The binder, a nanobody, covers a mostly helical surface of a ryanodine receptor Ryr domain-containing protein, where aromatic and aliphatic side chains lie among charged and polar ones. Every structure and binding effect described here is computed, and however plausible, none has been measured.

Target sequence: MKSSPRKIARTAHDAIRRFNLILGDTDTLWKEEPEKVKRVWTKHVTYIIDHPDSDARTVHELWRNYKEGEGWIFGEDKSRDEKTHPCLTSYDELHEIEKMKYYIFIETVLEQSK

Starting nanobody: QVQLQESGGGLVQAGGSLRLSCAASGRISGVLIMGWFRQAPGKEREFVAAVRVVYGNTYYADSVKGRFTISRDNAKNTVFLQMNSLKPEDTAVYYCAGRKESRGYYRPEEYDYWGKGTQVTVSS

The predicted pose of the binder on its target:
């Protein structure tokens, strides 16, 4: 049973989106995400498959590495125009809800890659 | 935990080229930035080049832009430093370094792992 990294990325994206809906947040559907975003999700999935001992701290640093390479910086408000994001902090400074999203992401990827 | 091993150093005439390699082994999961630093006698260790190993963004010190290229083997945790148009001023011990945190890339104190270094000597 082997799903492609891209299909796994869609499944993980859906899981995070459903979690966010429970929290009252509205997120973009996978089919509406820009191709660049879909490729980033797919790259993160591939990384976890290749490094299955990755934990939430590691995946957070992977995400930060991406954002900082694209020129994003910390800001209390998420803004595409300013390239600011409130989660561009150390893992230990994240709200526990954000850490839970990494747990969901990693578990989804590892389960689907079996 | 992470071991870094440089190779490819040596003696070369000015205007020549060398290619350095850095192989990473051990618990390499989470190493997201790899870089090259150099230290000439009596000087502080200085930034040469870095790459974000997953996404491929590259960074260079001004003194080496256009002459040096950092790259990575897709299948392995190996980075390379192609050094062209070498000058006597490039003479130094070259160090490979790696870090797990994503912030920054140019300060040596921010790197977690270091190789033993390889000597590059550029004669006139």
């Amino acid at each position: 049973m082997k799903s492609s990294p891209r299909k796994i990325a869609r499944t993980a994206h859906d899981a995070i989106r459903r979690f966010n809906l429970i929290l009252g947040d509205t997120d973009t559907l996978w089919k509406e995400e820009p191709e660049k975003v879909k490729r980033v999700w797919t790259k993160h999935v591939t990384y976890i498959i290749d490094h299955p001992d990755s934990d939430a701290r590691t995946v957070h640093e992977l995400w930060r590495n991406y954002k900082e390479g694209e020129g994003w910086i910390f800001g209390e408000d998420k803004s595409r125009d300013e390239k600011t994001h409130p989660c561009l902090t150390s893992y230990d400074e994240l709200h526990e809800i954000e850490k839970m999203k990494y747990y969901i992401f990693i578990e989804t990827v590892l389960e689907q890659s079996k | 935990q992470v071991q870094l091993q440089e190779s490819g150093g040596g003696l070369v005439q000015a205007g020549g080229s060398l290619r350095l390699s850095c192989a990473a082994s051990g618990r390499i999961s989470g190493v997201l930035i790899m870089g090259w630093f150099r230290q000439a006698p009596g000087k502080e260790r200085e930034f040469v080049a870095a790459v974000r190993v997953v996404y491929g963004n590259t960074y260079y010190a001004d003194s080496v832009k256009g002459r040096f290229t950092i790259s990575r083997d897709n299948a392995k945790n190996t980075v390379f430093l192609q050094m062209n148009s070498l000058k006597p001023e490039d003479t130094a011990v070259y160090y490979c370094a790696g870090r797990k945190e994503s912030r920054g890339y140019y300060r040596p104190e921010e790197y977690d792992y270091w190789g033993k270094g390889t000597q590059v000597t550029v004669s006139s």

Numbering runs sequentially along each chain, without an antibody scheme. Replacements are always in the binder, and each mutant is built on and compared with the baseline, the best design so far.

## Mutant 1

What does S102L do in CDR3?

Prediction: It is expected to diminish binding sharply. Binder S102 hydrogen-bonds to target E61 and E68 and rests against R64 and N65. Leucine is bulkier and has no hydroxyl, which may suit this polar patch poorly in the present design. The mutant has no reliable pose, so its contacts are unknown.

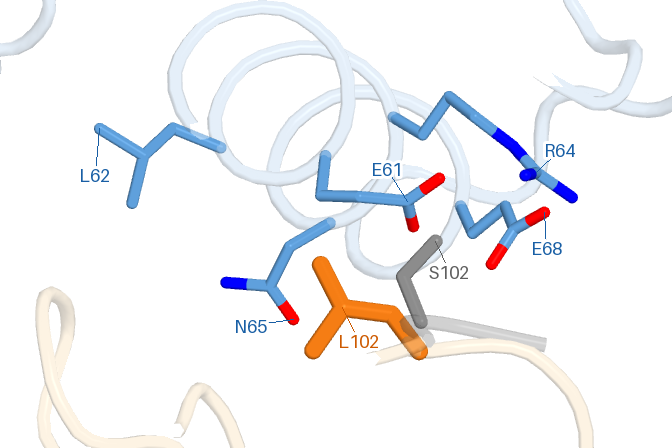
S102L near target E61, R64, N65 and E68, with the old side chain gray, the new one orange and target residues blue. Throughout, dashed lines are the polar contacts of just the one model drawn; a bond that most other predictions lack is treated as absent in the text.

## Mutant 2

How does Y55W+K100Q, in CDR2 and CDR3, compare?

Prediction: The pair boosts modelled binding and becomes the baseline. Binder Y55 packs against target K43, L62, N65 and Y66 and hydrogen-bonds to H44. Tryptophan keeps that packing, extends it to V40 and H44, and hydrogen-bonds to the L62 backbone instead. Binder position 100 only grazes target E61, before and after.

The backbone of binder V54 also gains a hydrogen bond to target K43, though binder R72 now lies near that like charge. The larger ring plausibly fills its site better, but the two replacements are not tested separately.

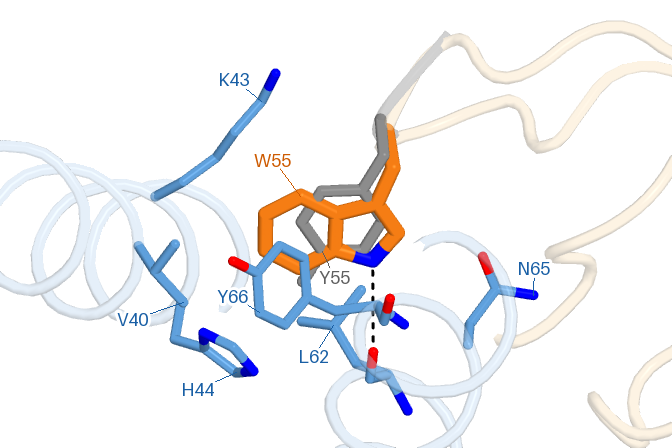
Y55W among target V40, K43, H44, L62, N65 and Y66.

## Mutant 3

What follows from G30T+R52H+W55I, across CDR1 and CDR2?

Prediction: Computed binding diminishes greatly, and no dependable pose emerges. In the baseline, the binder's G30 backbone hydrogen-bonds to target Y47, and binder R52 lies against N65, E68 and G69. Isoleucine probably cannot cover the broad site of binder W55, but any of the three replacements could be responsible.

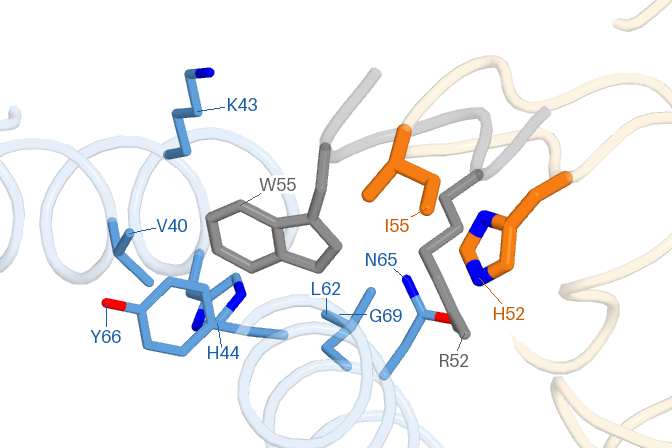
W55I and R52H with target V40, K43, H44, L62, N65, Y66 and G69.

## Mutant 4

What does S102L do alongside W55 and Q100?

Prediction: A steep drop in binding is predicted, with no trustworthy pose. Here binder S102 hydrogen-bonds to the side chain of target E61 and the backbones of E61 and N65. Leucine cannot supply the hydroxyl's share of these bonds, and apparently nothing in this design compensates.

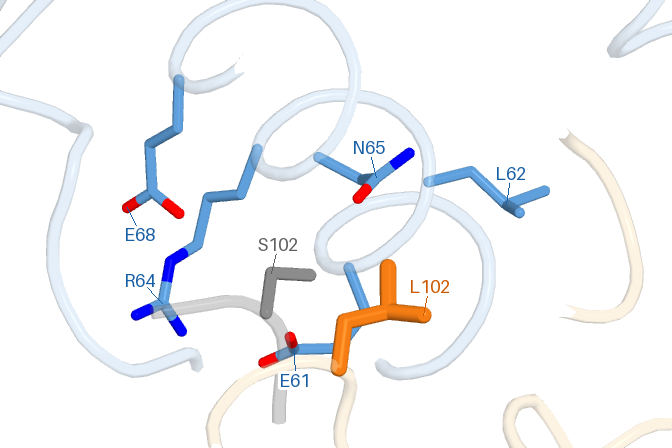
S102L beside target E61, L62, R64, N65 and E68.

## Mutant 5

What comes of R103K, which keeps a positive charge in CDR3?

Prediction: The replacement is predicted to boost binding and is carried forward. Binder R103 packs against target E68 and hydrogen-bonds to it through the backbone, whereas lysine only brushes R64 and E68.

The gains lie elsewhere: binder L32 packs against target Y47, binder Q100 against E61, and binder S102 adds a hydrogen bond to N65. The slimmer side chain may let the loops settle more closely.

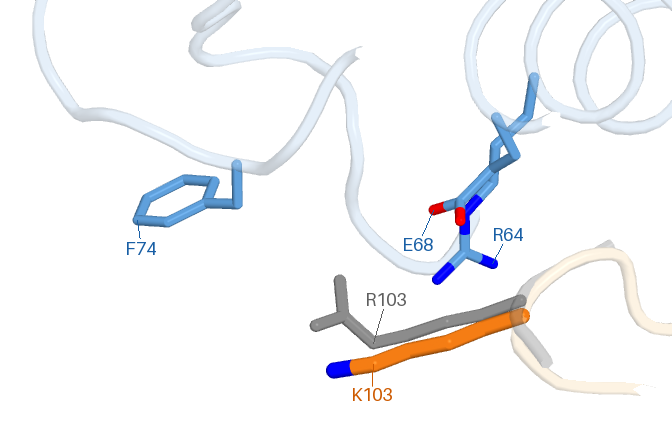
R103K near target R64, E68 and F74.

## Mutant 6

How does S102L fare next to K103?

Prediction: Binding is expected to diminish severely. Binder S102 now hydrogen-bonds to both the side chains and the backbones of target E61 and N65. The leucine mutant cannot be placed with confidence, perhaps because the loop relies on that network in this setting.

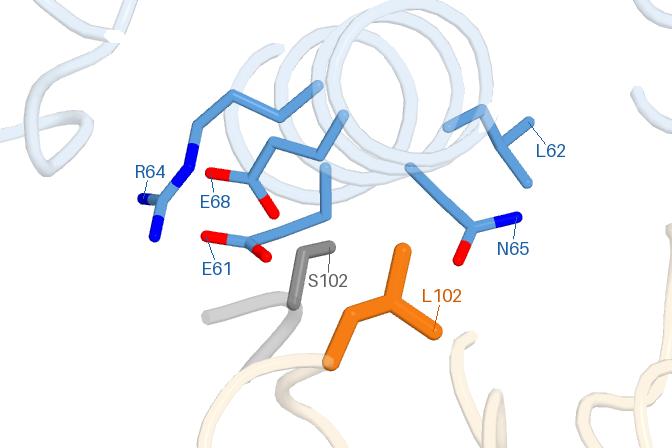
S102L with target E61, L62, R64, N65 and E68.

## Mutant 7

What happens with I28T+M34R+S102L, spanning CDR1 and CDR3?

Prediction: This combination greatly diminishes predicted binding and leaves the pose unresolved. In the baseline, binder I28 barely reaches target Y47, and binder M34 has no lasting target contact. S102L alone gives a similar outcome, so little can be learned here about either companion.

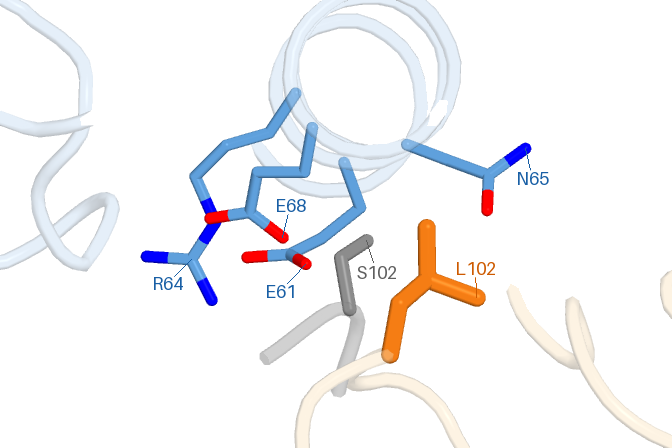
S102L beside target E61, R64, N65 and E68.

## Mutant 8

What is the effect of R27I in CDR1?

Prediction: Modelled binding diminishes. Binder R27 forms a salt bridge with target D53, while uncharged isoleucine makes no steady contact. Binder L32 also stops packing against target Y47, and binder Q100 against E61, although binder E101 escapes the like charge of E61. The salt bridge probably helps seat the wider interface.

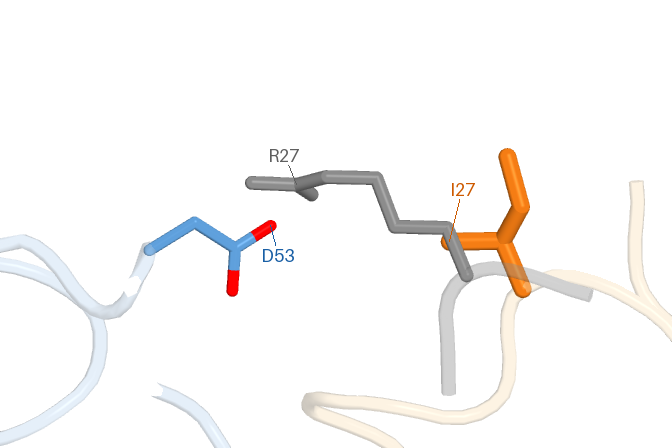
R27I and target D53.

## Mutant 9

Where does S102L+R107L, both in CDR3, lead?

Prediction: It leads to a large computed loss of binding, without a credible pose. Binder R107 has no persistent target contact in the baseline, and replacing it evidently does not offset the loss of the serine beside target E61 and N65.

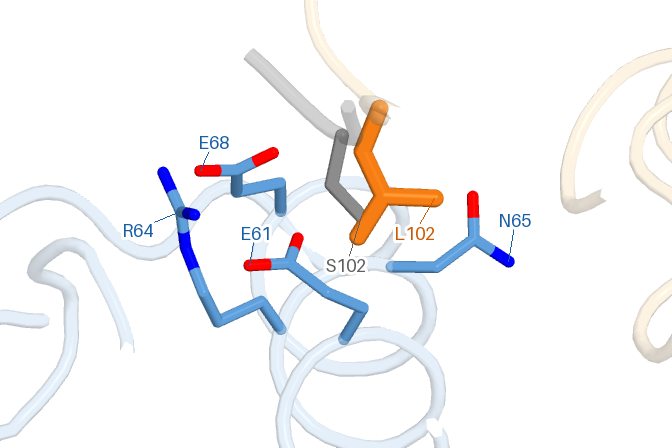
S102L near target E61, R64, N65 and E68.

## Mutant 10

What does R52Q+S102L do across CDR2 and CDR3?

Prediction: The pair is predicted to diminish binding drastically. Binder R52 and S102 both touch target N65 in the baseline, so this mutant alters two of its partners at once. With no reliable pose, there is no telling how glutamine or leucine sits.

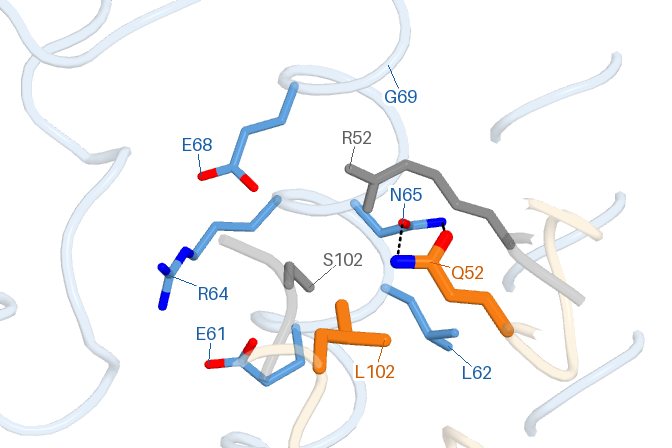
S102L and R52Q around target E61, L62, R64, N65, E68 and G69.

## Mutant 11

How does R27T+R52H+K103D, one replacement in each CDR, turn out?

Prediction: Expected binding diminishes greatly, and the pose is uncertain. The binder gives up the arginine that pairs with target D53, shortens the side chain against N65, E68 and G69, and puts an acid where lysine brushed E68. Charge mismatch with these acidic residues is plausible, but the effects cannot be separated.

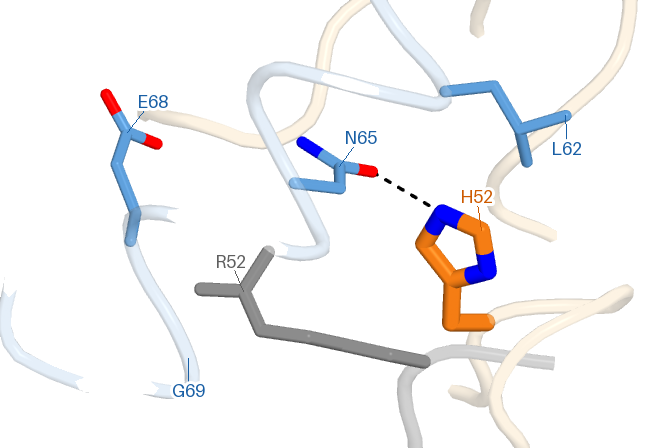
R52H near target L62, N65, E68 and G69.

## Mutant 12

What does Y106N do in CDR3?

Prediction: Computed binding is essentially unchanged, and the baseline stays. Neither tyrosine nor asparagine makes steady contact with the target, which probably explains the tolerance. Binder Q100 stops packing against target E61, at no evident cost.

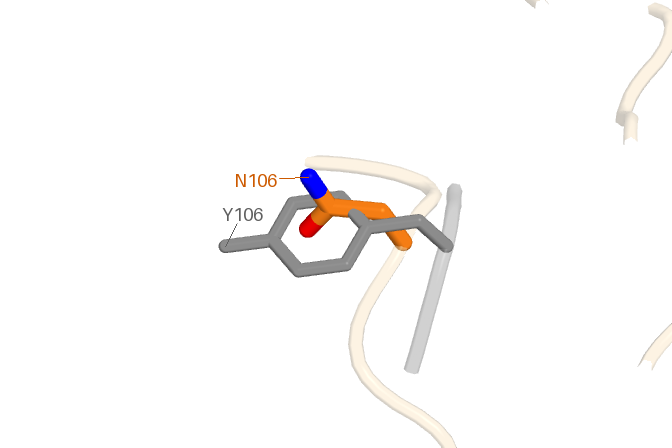
Y106N, with no target residue close enough to be drawn.

## Mutant 13

What results from S29R+L32T in CDR1?

Prediction: Binding is predicted to diminish steeply, with no convincing pose. Binder S29 rests against target H51, and binder L32 packs among Y47, E61, L62 and N65. Arginine may crowd the first site, or the smaller, more polar threonine may underfill the second.

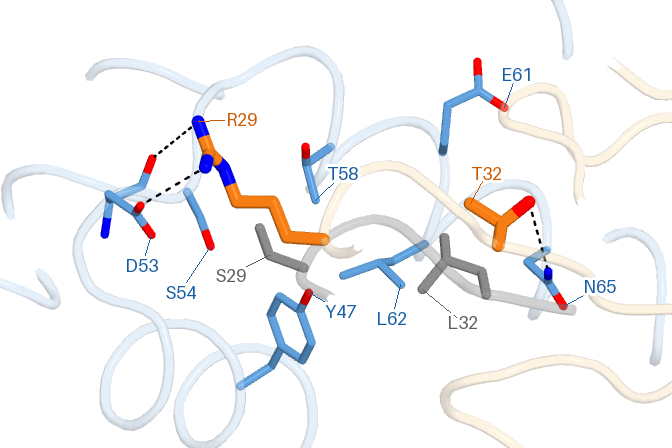
S29R and L32T with target Y47, D53, S54, T58, E61, L62 and N65.

## Mutant 14

How does N57F+Y59A+K103M, in CDR2 and CDR3, compare?

Prediction: The trio heavily diminishes modelled binding and yields no firm pose. Binder N57 hydrogen-bonds to the backbone of target G69, which a phenylalanine side chain cannot do. Binder Y59 only skims G69, and methionine at 103 removes a charge near target E68. No single cause is isolated.

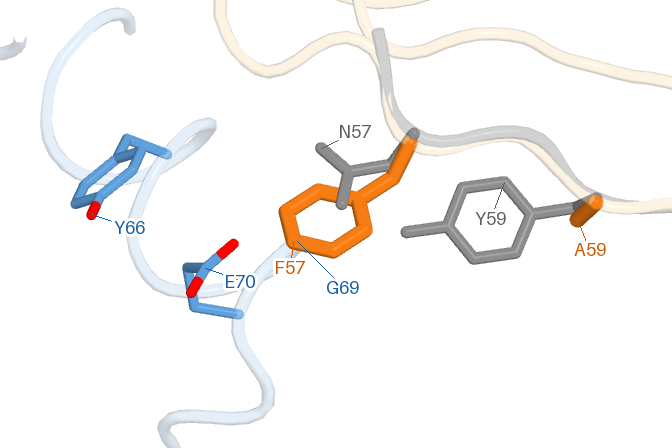
N57F and Y59A near target Y66, G69 and E70, with the mutant laid onto the baseline's pose.

## Mutant 15

What happens with M34R+R52Q+S102L, spread over all three CDRs?

Prediction: Together they are predicted to boost binding, and they form the new baseline. Binder Q52 packs against and hydrogen-bonds to target N65, giving up arginine's contacts with E68 and G69. Binder L102 trades serine's hydrogen bonds for packing against N65 and E68. Binder L32 leaves target N65, binder V54 stops packing against K43, and binder N57 loses its bond to G69.

Only M34R separates this design from mutant 10, so it makes the difference in this combination, though it did not rescue mutant 7. Neither methionine nor arginine at 34 steadily touches the target, so the contacts do not explain its effect. It may reshape the loops indirectly.

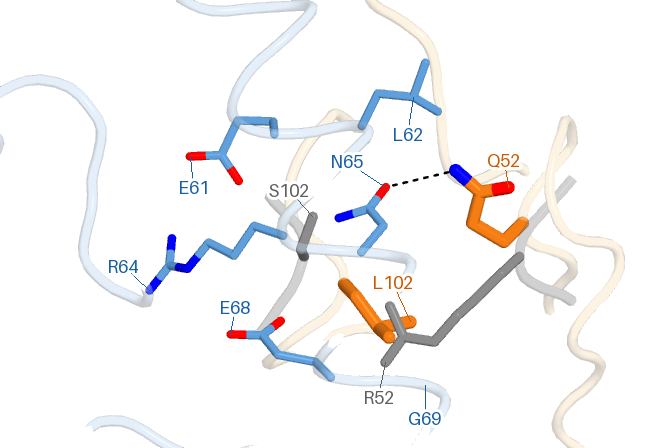
S102L and R52Q beside target E61, L62, R64, N65, E68 and G69.

## Mutant 16

What does S29R+Q100T do in CDR1 and CDR3?

Prediction: Computed binding diminishes sharply, and no reliable pose remains. In this baseline, binder S29 rests on target H51 and hydrogen-bonds to D53, while binder Q100 hydrogen-bonds to T58 and packs against E61. Threonine may be too short, or arginine too large. Both mutants containing S29R fare badly, but neither isolates it.

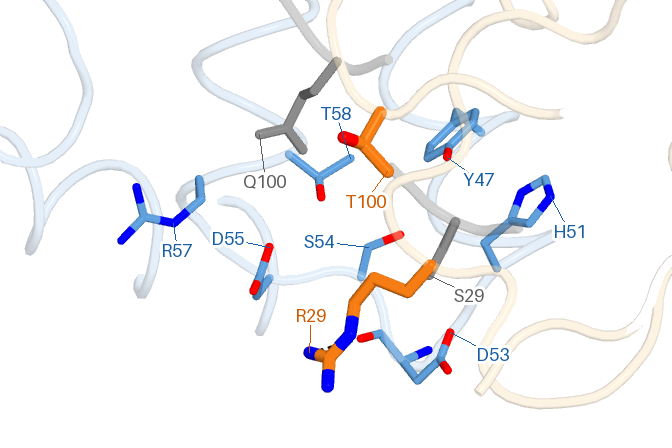
S29R and Q100T near target Y47, H51, D53, S54, D55, R57 and T58.

## What the predictions favor

The best design is mutant 15, carrying M34R+R52Q+Y55W+K100Q+S102L+R103K. It has a confidently modelled interface and is predicted to bind far better than the start.

Final nanobody: QVQLQESGGGLVQAGGSLRLSCAASGRISGVLIRGWFRQAPGKEREFVAAVQVVWGNTYYADSVKGRFTISRDNAKNTVFLQMNSLKPEDTAVYYCAGRQELKGYYRPEEYDYWGKGTQVTVSS

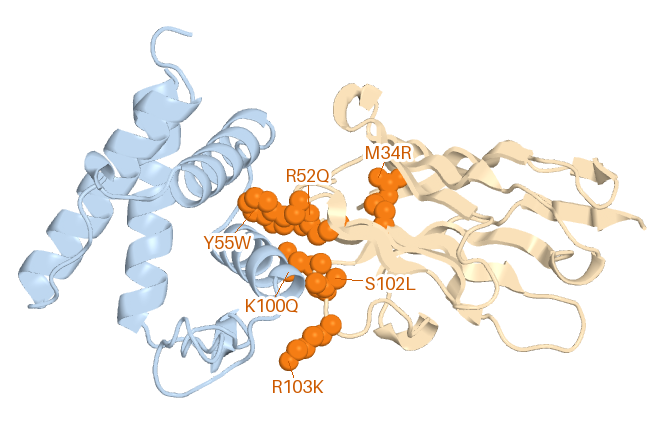
The final complex, with the target pale blue, the binder pale orange and side chains that differ from the start as orange spheres.

The predictions favor a large aromatic at binder position 55, against target V40, K43, H44, L62, N65 and Y66, with hydrophobic binder L32 and V54 covering target Y47 and L62. Near target H51 and D53, they favor a positive charge at binder position 27, along with the retained I28 and small, polar S29.

In CDR3, binder Q100 hydrogen-bonds to target T58, and binder E101 forms a salt bridge with R64 despite lying near acidic E61. Lysine is preferred to arginine at binder position 103. Target N65 accepts either binder R52 with S102 or, when R34 is present, the better-faring Q52 with L102.

The models argue against removing the charge at binder position 27 and against introducing L102 without both R34 and Q52. More tentatively, since the evidence comes from combined replacements, they disfavor smaller side chains at binder positions 32, 55 and 100, and arginine at 29.